Interviewer: The target is a FixH family protein from a Deltaproteobacteria bacterium. Its site is a patch of strands and neighboring loops, mixing hydrophobic and acidic side chains.

The target sequence: MTSRLLLLIPLSPLVACGPEAPATIVSAWSESGAALLSLDADTVSLGHDTLTLTVHDEVGEGLVGLSLTIEATMPDMGHGEGSVEILEEGGGVYLLTTHLDMTGLWILDGVILGEPADPFLLAVEAW

The starting nanobody: QVQLVESGGGLVQPGGSLRLSCAASGSTSGIFSMGWYRQAPGEQRESVASMYTGGSTHYADSVKGRFTISRDNAKNTVALQMNSLKPEDTAVYYCHALSIRGVKYEMYWGQGTQVTVSS

The two are predicted to dock like this:
Amino acid sequence: MTSRLLLLIPLSPLVACGPEAPATIVSAWSESGAALLSLDADTVSLGHDTLTLTVHDEVGEGLVGLSLTIEATMPDMGHGEGSVEILEEGGGVYLLTTHLDMTGLWILDGVILGEPADPFLLAVEAW
Amino acid sequence: QVQLVESGGGLVQPGGSLRLSCAASGSTSGIFSMGWYRQAPGEQRESVASMYTGGSTHYADSVKGRFTISRDNAKNTVALQMNSLKPEDTAVYYCHALSIRGVKYEMYWGQGTQVTVSS
Repeated sequence: MTSRLLLLIPLSPLVACGPEAPATIVSAWSESGAALLSLDADTVSLGHDTLTLTVHDEVGEGLVGLSLTIEATMPDMGHGEGSVEILEEGGGVYLLTTHLDMTGLWILDGVILGEPADPFLLAVEAW
Repeated sequence: QVQLVESGGGLVQPGGSLRLSCAASGSTSGIFSMGWYRQAPGEQRESVASMYTGGSTHYADSVKGRFTISRDNAKNTVALQMNSLKPEDTAVYYCHALSIRGVKYEMYWGQGTQVTVSS
């Protein structure tokens, strides 16, 4: 008999399991060190895709109400055009909608707007 | 500063195999991804395979199932096993590494190694 747990659980909005934290695959601290920014994937689909950004303070509490910008550029002198739209979901969770038109590595050059502005840098690969 | 040294390119018949290797040296503590790009004459450079620090791997659709990226024991060396080679795989293959520290990044490139698949 297989001892491996089969995860046959369908996505269910009312299952008694506690809320799942988004997975953390790629993370970076903001320049000030006030925020830890984490993505739930290191890749996105070419063209349109989504991924989840979580933003926590130094003690692990979600940072809500942030004004964020993200510019997507290719570090390898590629000529792709990219954009990232951001929608706050709550609890320090932000949905990123990516529009990246070339395969390869992309830098997500972000800023937490404010006084002072607080930059951060993440990366994904588009496939 | 990081230096990347590639090896393993060459001429091979269709259906053959080659193994590329890339070793990183120098200030390697900030490297969080390594991989392979290729460029054929008159074509744009394209990503072939990548490995991130966490062990995730990604492949171009055109090579998936035929190419395998792996990490050597040194952790700063990646290899690309290329099986079932086709003429359309003919290109200069470049090792690359992305180093990120804080809000700065550096992309490093090897000199490239020619892979030619010809009958």

How should we read the results?

Designer: All structures and binding outcomes here come from computation, not measurement. Numbering runs sequentially along each chain, and CDR1 to CDR3 are the nanobody's binding loops.

Interviewer: How does the first trial, p.Ser50Gly, p.Gly102Asn and p.Tyr105Ser, fare?

Designer: It is predicted to be deleterious. Originally, binder Ser50 in CDR2 hydrogen-bonds to target Glu125, while in CDR3, Gly102 grazes target Leu121 and Tyr105 rests against target Pro75 and Ile107. The variant has no reliable placement, possibly because a hydrogen bond and a ring disappear together. The start remains the working design.

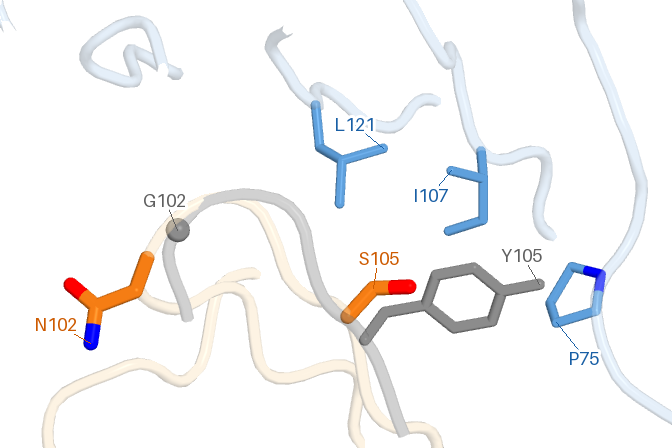
Swaps p.Tyr105Ser and p.Gly102Asn, old side chains gray and new ones orange, with target Pro75, Ile107 and Leu121 in blue. Each close-up shows one of several predicted models, with close polar atoms joined by dashes; some don't hold up in repeat predictions, and the text doesn't count them.

Interviewer: What about p.Tyr105Ile alone?

Designer: That is computed to be unfavorable, with an uncertain pose. Isoleucine is hydrophobic, but probably cannot cover target Pro75 and Ile107 as the flat ring does.

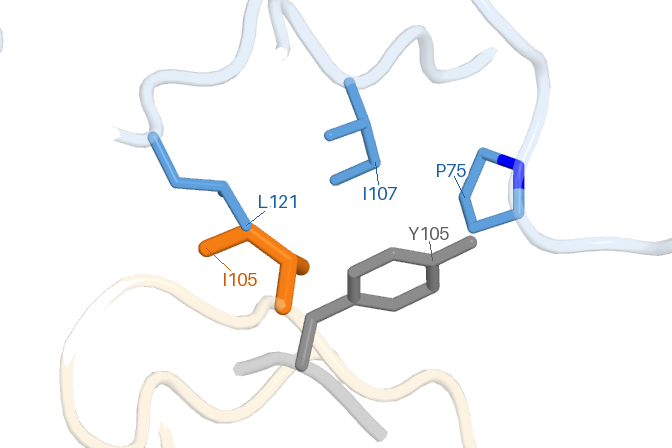
Swap p.Tyr105Ile, overlaid on the earlier pose, with target Pro75, Ile107 and Leu121.

Interviewer: And p.Phe32Leu with p.Leu98Ile?

Designer: The pair is predicted to be harmful. Binder Phe32 in CDR1 normally meets target Ala123, and Leu98 in CDR3 meets target Leu105 and Ile107. No convincing pose emerges although both positions stay hydrophobic, suggesting that shape matters.

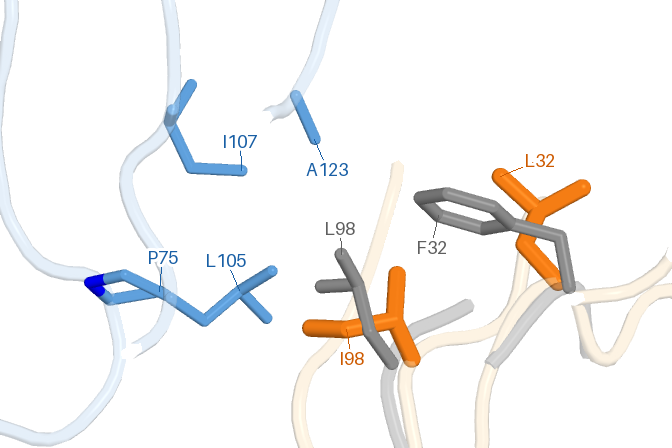
Swaps p.Phe32Leu and p.Leu98Ile, overlaid on the earlier pose, with target Leu105, Ile107 and Ala123.

Interviewer: What does p.Phe32Leu do by itself?

Designer: It too is predicted to be deleterious, and its placement is unresolved. The smaller leucine may leave a gap over target Ala123.

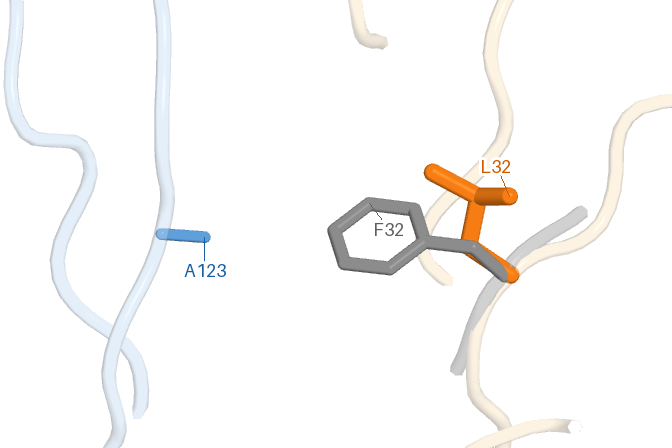
Swap p.Phe32Leu, overlaid on the earlier pose, with target Ala123.

Interviewer: How about p.Tyr52Phe, p.Tyr59Arg and p.Leu98Met?

Designer: Together they are computed to be unfavorable. Phenylalanine lacks the hydroxyl that binder Tyr52 offers the backbone of target Asp42 and Glu125. Binder Tyr59 only brushes target Trp127, while methionine brings a more flexible chain to target Leu105 and Ile107. With three swaps and no dependable pose, the cause stays open.

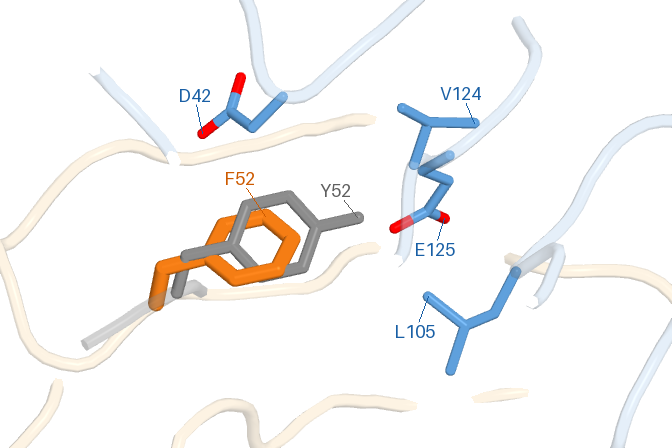
Swap p.Tyr52Phe, overlaid on the earlier pose, with target Asp42 and Glu125.

Interviewer: What happens with p.Phe32Trp and p.Ser56Thr?

Designer: They are predicted to be strongly beneficial, and both enter the working design. Where phenylalanine meets only target Ala123, tryptophan also reaches Val26, Asp42, Leu105 and Val124. Binder position 56 trades a hydrogen bond to target Asp42 for packing against it.

Elsewhere, framework Arg45 gains a salt bridge to target Asp76. Binder Tyr52 exchanges its backbone bonds for one to the side chain of target Glu125, and binder His58 loses its bond to target Asp42. The larger ring plausibly drives the gain, but neither swap is isolated.

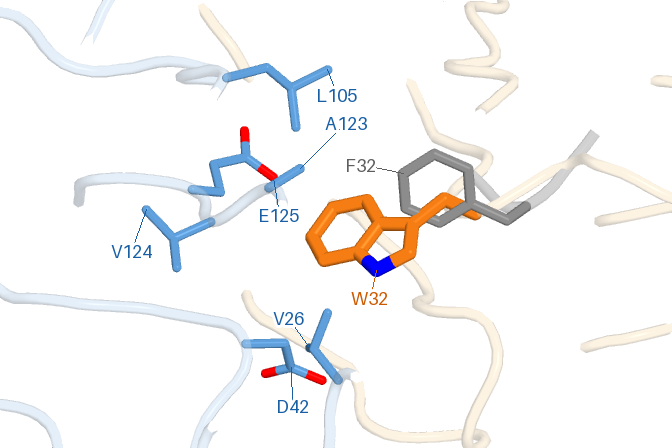
Swap p.Phe32Trp with target Val26, Asp42, Leu105, Ala123 and Val124.

Interviewer: And p.His58Leu, p.Lys104Phe and p.Met107Phe?

Designer: That set is predicted to be very harmful. In the working design, His58 lies against target Thr43 and Trp127, Lys104 skims target Leu121, and Met107 meets target Pro75 and Leu105. The variant cannot be placed reliably, so added hydrophobicity apparently does not ensure a fit.

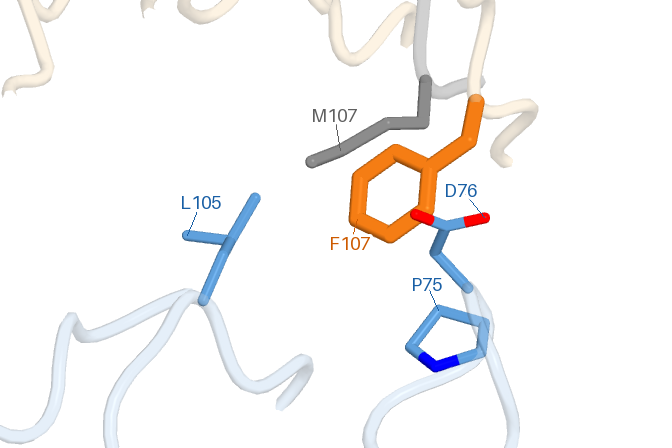
Swap p.Met107Phe with target Pro75, Asp76 and Leu105.

Interviewer: What about p.His58Asn?

Designer: This swap is computed to be strongly unfavorable. Asparagine keeps the contact with target Trp127 but loses Thr43. Binder Trp32 also leaves target Leu105, and binder Arg45 loses its salt bridge. In this setting, the smaller side chain seems to disturb the wider interface.

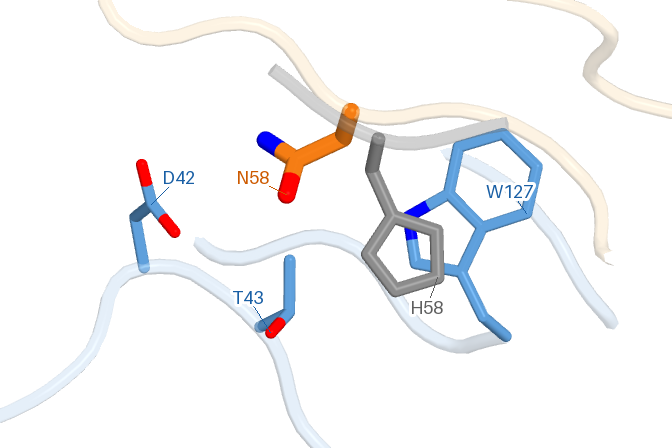
Swap p.His58Asn with target Asp42, Thr43 and Trp127.

Interviewer: How do p.Ser33Thr, p.Leu98Thr and p.Tyr105Phe fare?

Designer: They are predicted to be highly deleterious, with no trustworthy pose. Binder Ser33 hardly reaches target Leu105, and binder Tyr105, beside target Pro75, loses only its hydroxyl. A short, polar threonine at binder position 98 may suit target Leu105 and Ile107 poorly, though the effects cannot be separated.

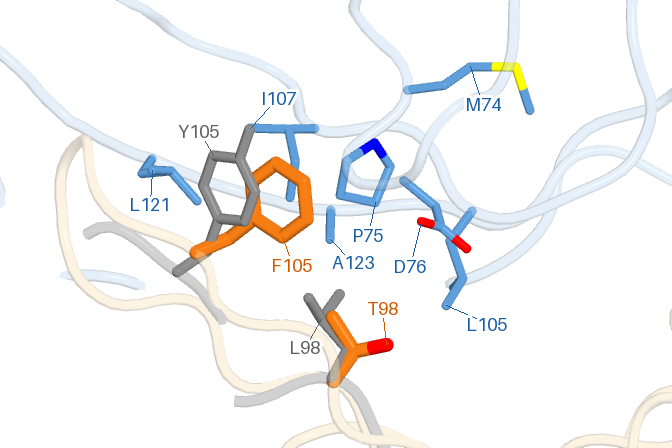
Swaps p.Tyr105Phe and p.Leu98Thr, overlaid on the earlier pose, with target Pro75, Leu105 and Ile107.

Interviewer: And p.Ser33Pro with p.His96Asp?

Designer: The pair is computed to be very unfavorable. Both original residues merely graze target Leu105, and the new pose is uncertain, so contacts explain little. Proline might distort CDR1, or aspartate might sit badly near a hydrophobic patch.

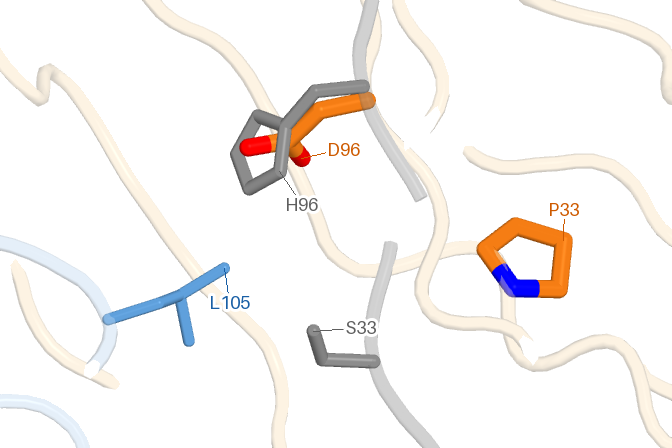
Swaps p.His96Asp and p.Ser33Pro, overlaid on the earlier pose, with target Leu105.

Interviewer: What does p.His58Phe do?

Designer: It is predicted to be very harmful, leaving no clear placement. A ring alone seems insufficient beside target Thr43 and Trp127, where histidine's smaller size or polarity may matter.

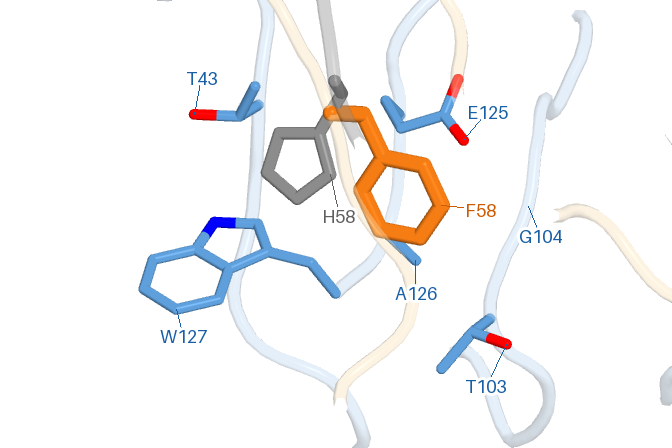
Swap p.His58Phe with target Thr43, Glu125 and Trp127.

Interviewer: How about p.Val103Leu?

Designer: It is computed to be favorable and joins the working design. Like valine, this CDR3 leucine contacts target Glu31, Pro119 and Phe120. Binder Leu98 now also meets target Pro75, and binder Tyr105 reaches target Leu121, so the extra carbon may help seat the loop.

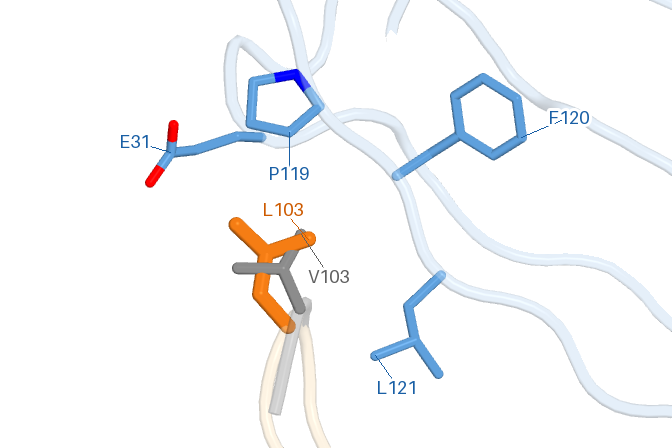
Swap p.Val103Leu with target Glu31, Pro119, Phe120 and Leu121.

Interviewer: What about p.Tyr52Leu, p.His58Tyr and p.Met107Glu?

Designer: This trial is predicted to be strongly deleterious, and its pose is unresolved. Leucine cannot reproduce binder Tyr52's hydrogen bonds to target Glu125 and Trp127. Tyrosine adds bulk where histidine meets target Thr43, and glutamate puts charge where methionine meets target Leu105. Any of these could contribute.

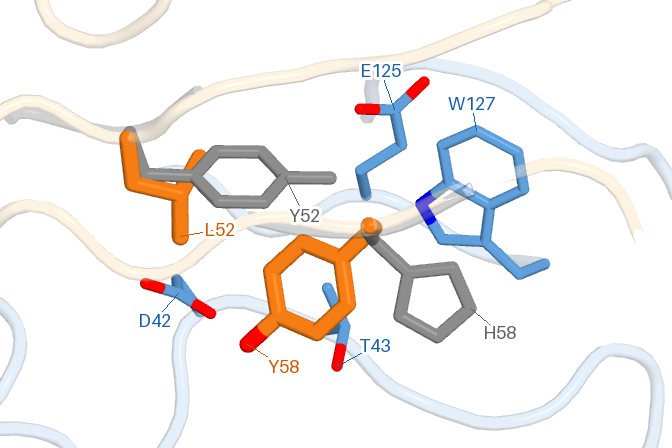
Swaps p.Tyr52Leu and p.His58Tyr, overlaid on the earlier pose, with target Asp42, Thr43, Glu125 and Trp127.

Interviewer: And p.Tyr52Asn alone?

Designer: That is computed to be highly unfavorable. Tyrosine lies against target Asp42, Thr43 and Glu125 and bonds to Glu125 and Trp127, whereas asparagine scarcely reaches Asp42 and Glu125. Framework Ser47 also loses its bond to target Glu125. New contacts from binder His58 and Met107 apparently cannot compensate.

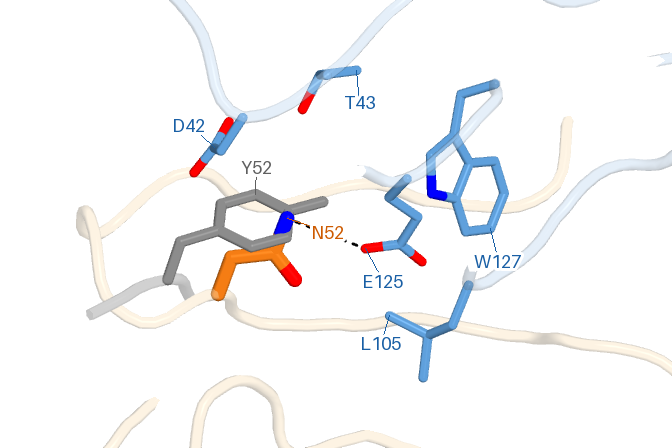
Swap p.Tyr52Asn with target Asp42, Thr43, Glu125 and Trp127.

Interviewer: How do p.Tyr52Pro, p.Thr53Ile and p.His58Asn fare?

Designer: They are predicted to be helpful, and all three carry forward. The pose shifts, with binder Pro52 resting against target Asp42 and Glu125. Binder Ile53 reaches target Val26, where threonine has no steady contact. Binder Asn58 stays against target Trp127 and hydrogen-bonds to Thr43 and Glu125.

The tyrosine's bonds disappear, as does binder Ser47's to target Glu125, but binder Ser33 gains one to that glutamate and the Gly54 backbone gains one to target Asp42. Since p.His58Asn alone is predicted to be harmful in an earlier design, its value probably depends on its neighbors and the shifted pose.

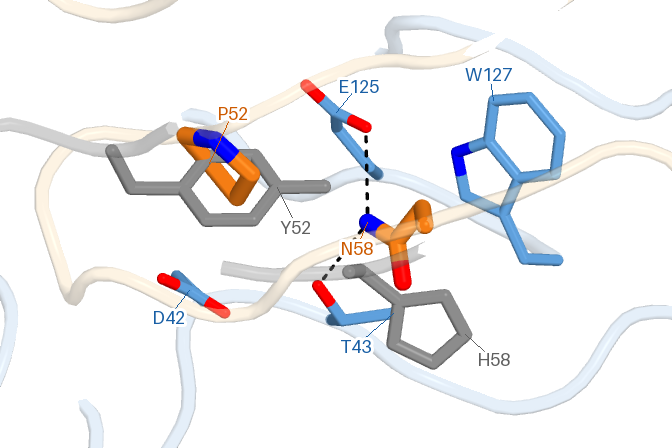
Swaps p.Tyr52Pro and p.His58Asn with target Asp42, Thr43, Glu125 and Trp127.

Interviewer: What happens with p.Leu98Gly and p.Arg101Lys?

Designer: The combination is predicted to be deleterious. Glycine gives up leucine's packing against target Leu105 and Ile107, and lysine lacks arginine's steady contact with target Thr2. Binder Ile100 picks up target Ile107, but probably cannot fill the gap.

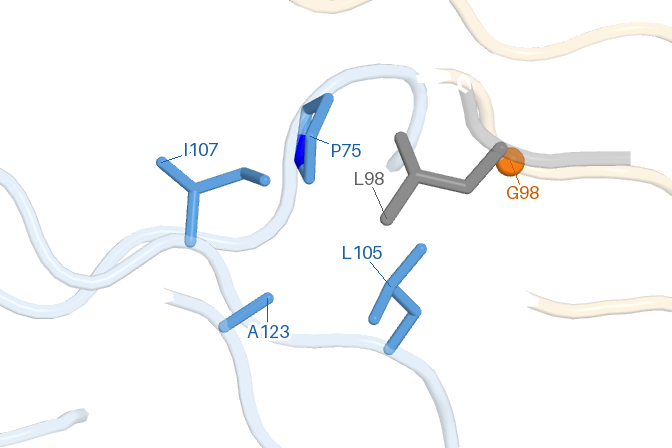
Swap p.Leu98Gly with target Pro75, Leu105, Ile107 and Ala123.

Interviewer: And p.Pro52Asn, p.Gly54Asp and p.Arg101Asp?

Designer: These are computed to be unfavorable. Binder Asn52 gains a hydrogen bond to target Asp42 but loses contact with Glu125, and binder Asp101 no longer holds target Thr2. Binder Asp54 puts a negative charge beside target Asp42, which loses its backbone bonds from binder positions 54 and 55. Repulsion is a plausible contributor.

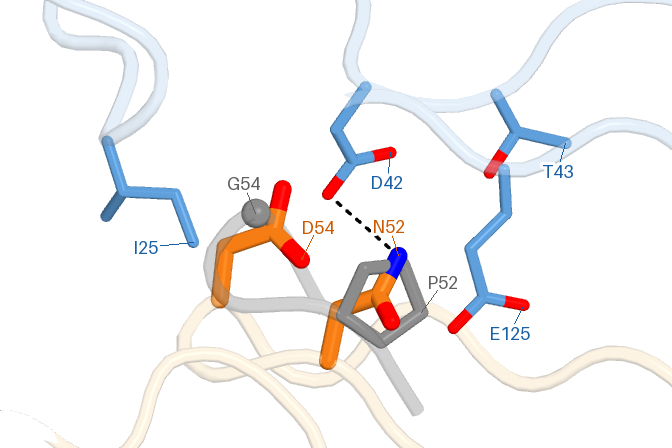
Swaps p.Gly54Asp and p.Pro52Asn with target Asp42, Thr43 and Glu125.

Interviewer: Which design is best overall?

Designer: The one carrying p.Phe32Trp, p.Tyr52Pro, p.Thr53Ile, p.Ser56Thr, p.His58Asn and p.Val103Leu. Together they are predicted to be strongly beneficial relative to the start, with a confidently modelled interface.

Its sequence: QVQLVESGGGLVQPGGSLRLSCAASGSTSGIWSMGWYRQAPGEQRESVASMPIGGTTNYADSVKGRFTISRDNAKNTVALQMNSLKPEDTAVYYCHALSIRGLKYEMYWGQGTQVTVSS

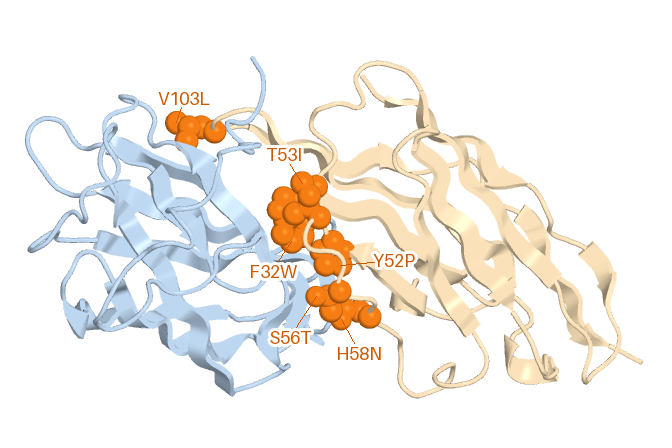
The whole final complex, target pale blue and binder pale orange, with side chains that differ from the start as orange spheres.

Interviewer: So what does this target want from a binder?

Designer: The predictions favor well-fitted hydrophobic side chains over the strands. That means tryptophan at binder position 32, spanning target Val26, Leu105 and Ala123. In CDR3, it means Leu98 over target Leu105 and Ile107, Leu103 by target Pro119 and Phe120, and Tyr105 and Met107 around target Pro75.

Near acidic target Asp42 and Glu125, they favor neutral hydrogen-bond donors: binder Ser33, Ser50, Thr56, Asn58 and the backbones of Gly54 and Gly55. Binder Pro52, Ile53 and Asn58 are supported only as a set.

They disfavor leucine at binder position 32, isoleucine at 105, asparagine at 52 and phenylalanine at 58. Less certainly, because those swaps come in groups, they also argue against shrinking binder Leu98 or placing a negative charge beside target Asp42.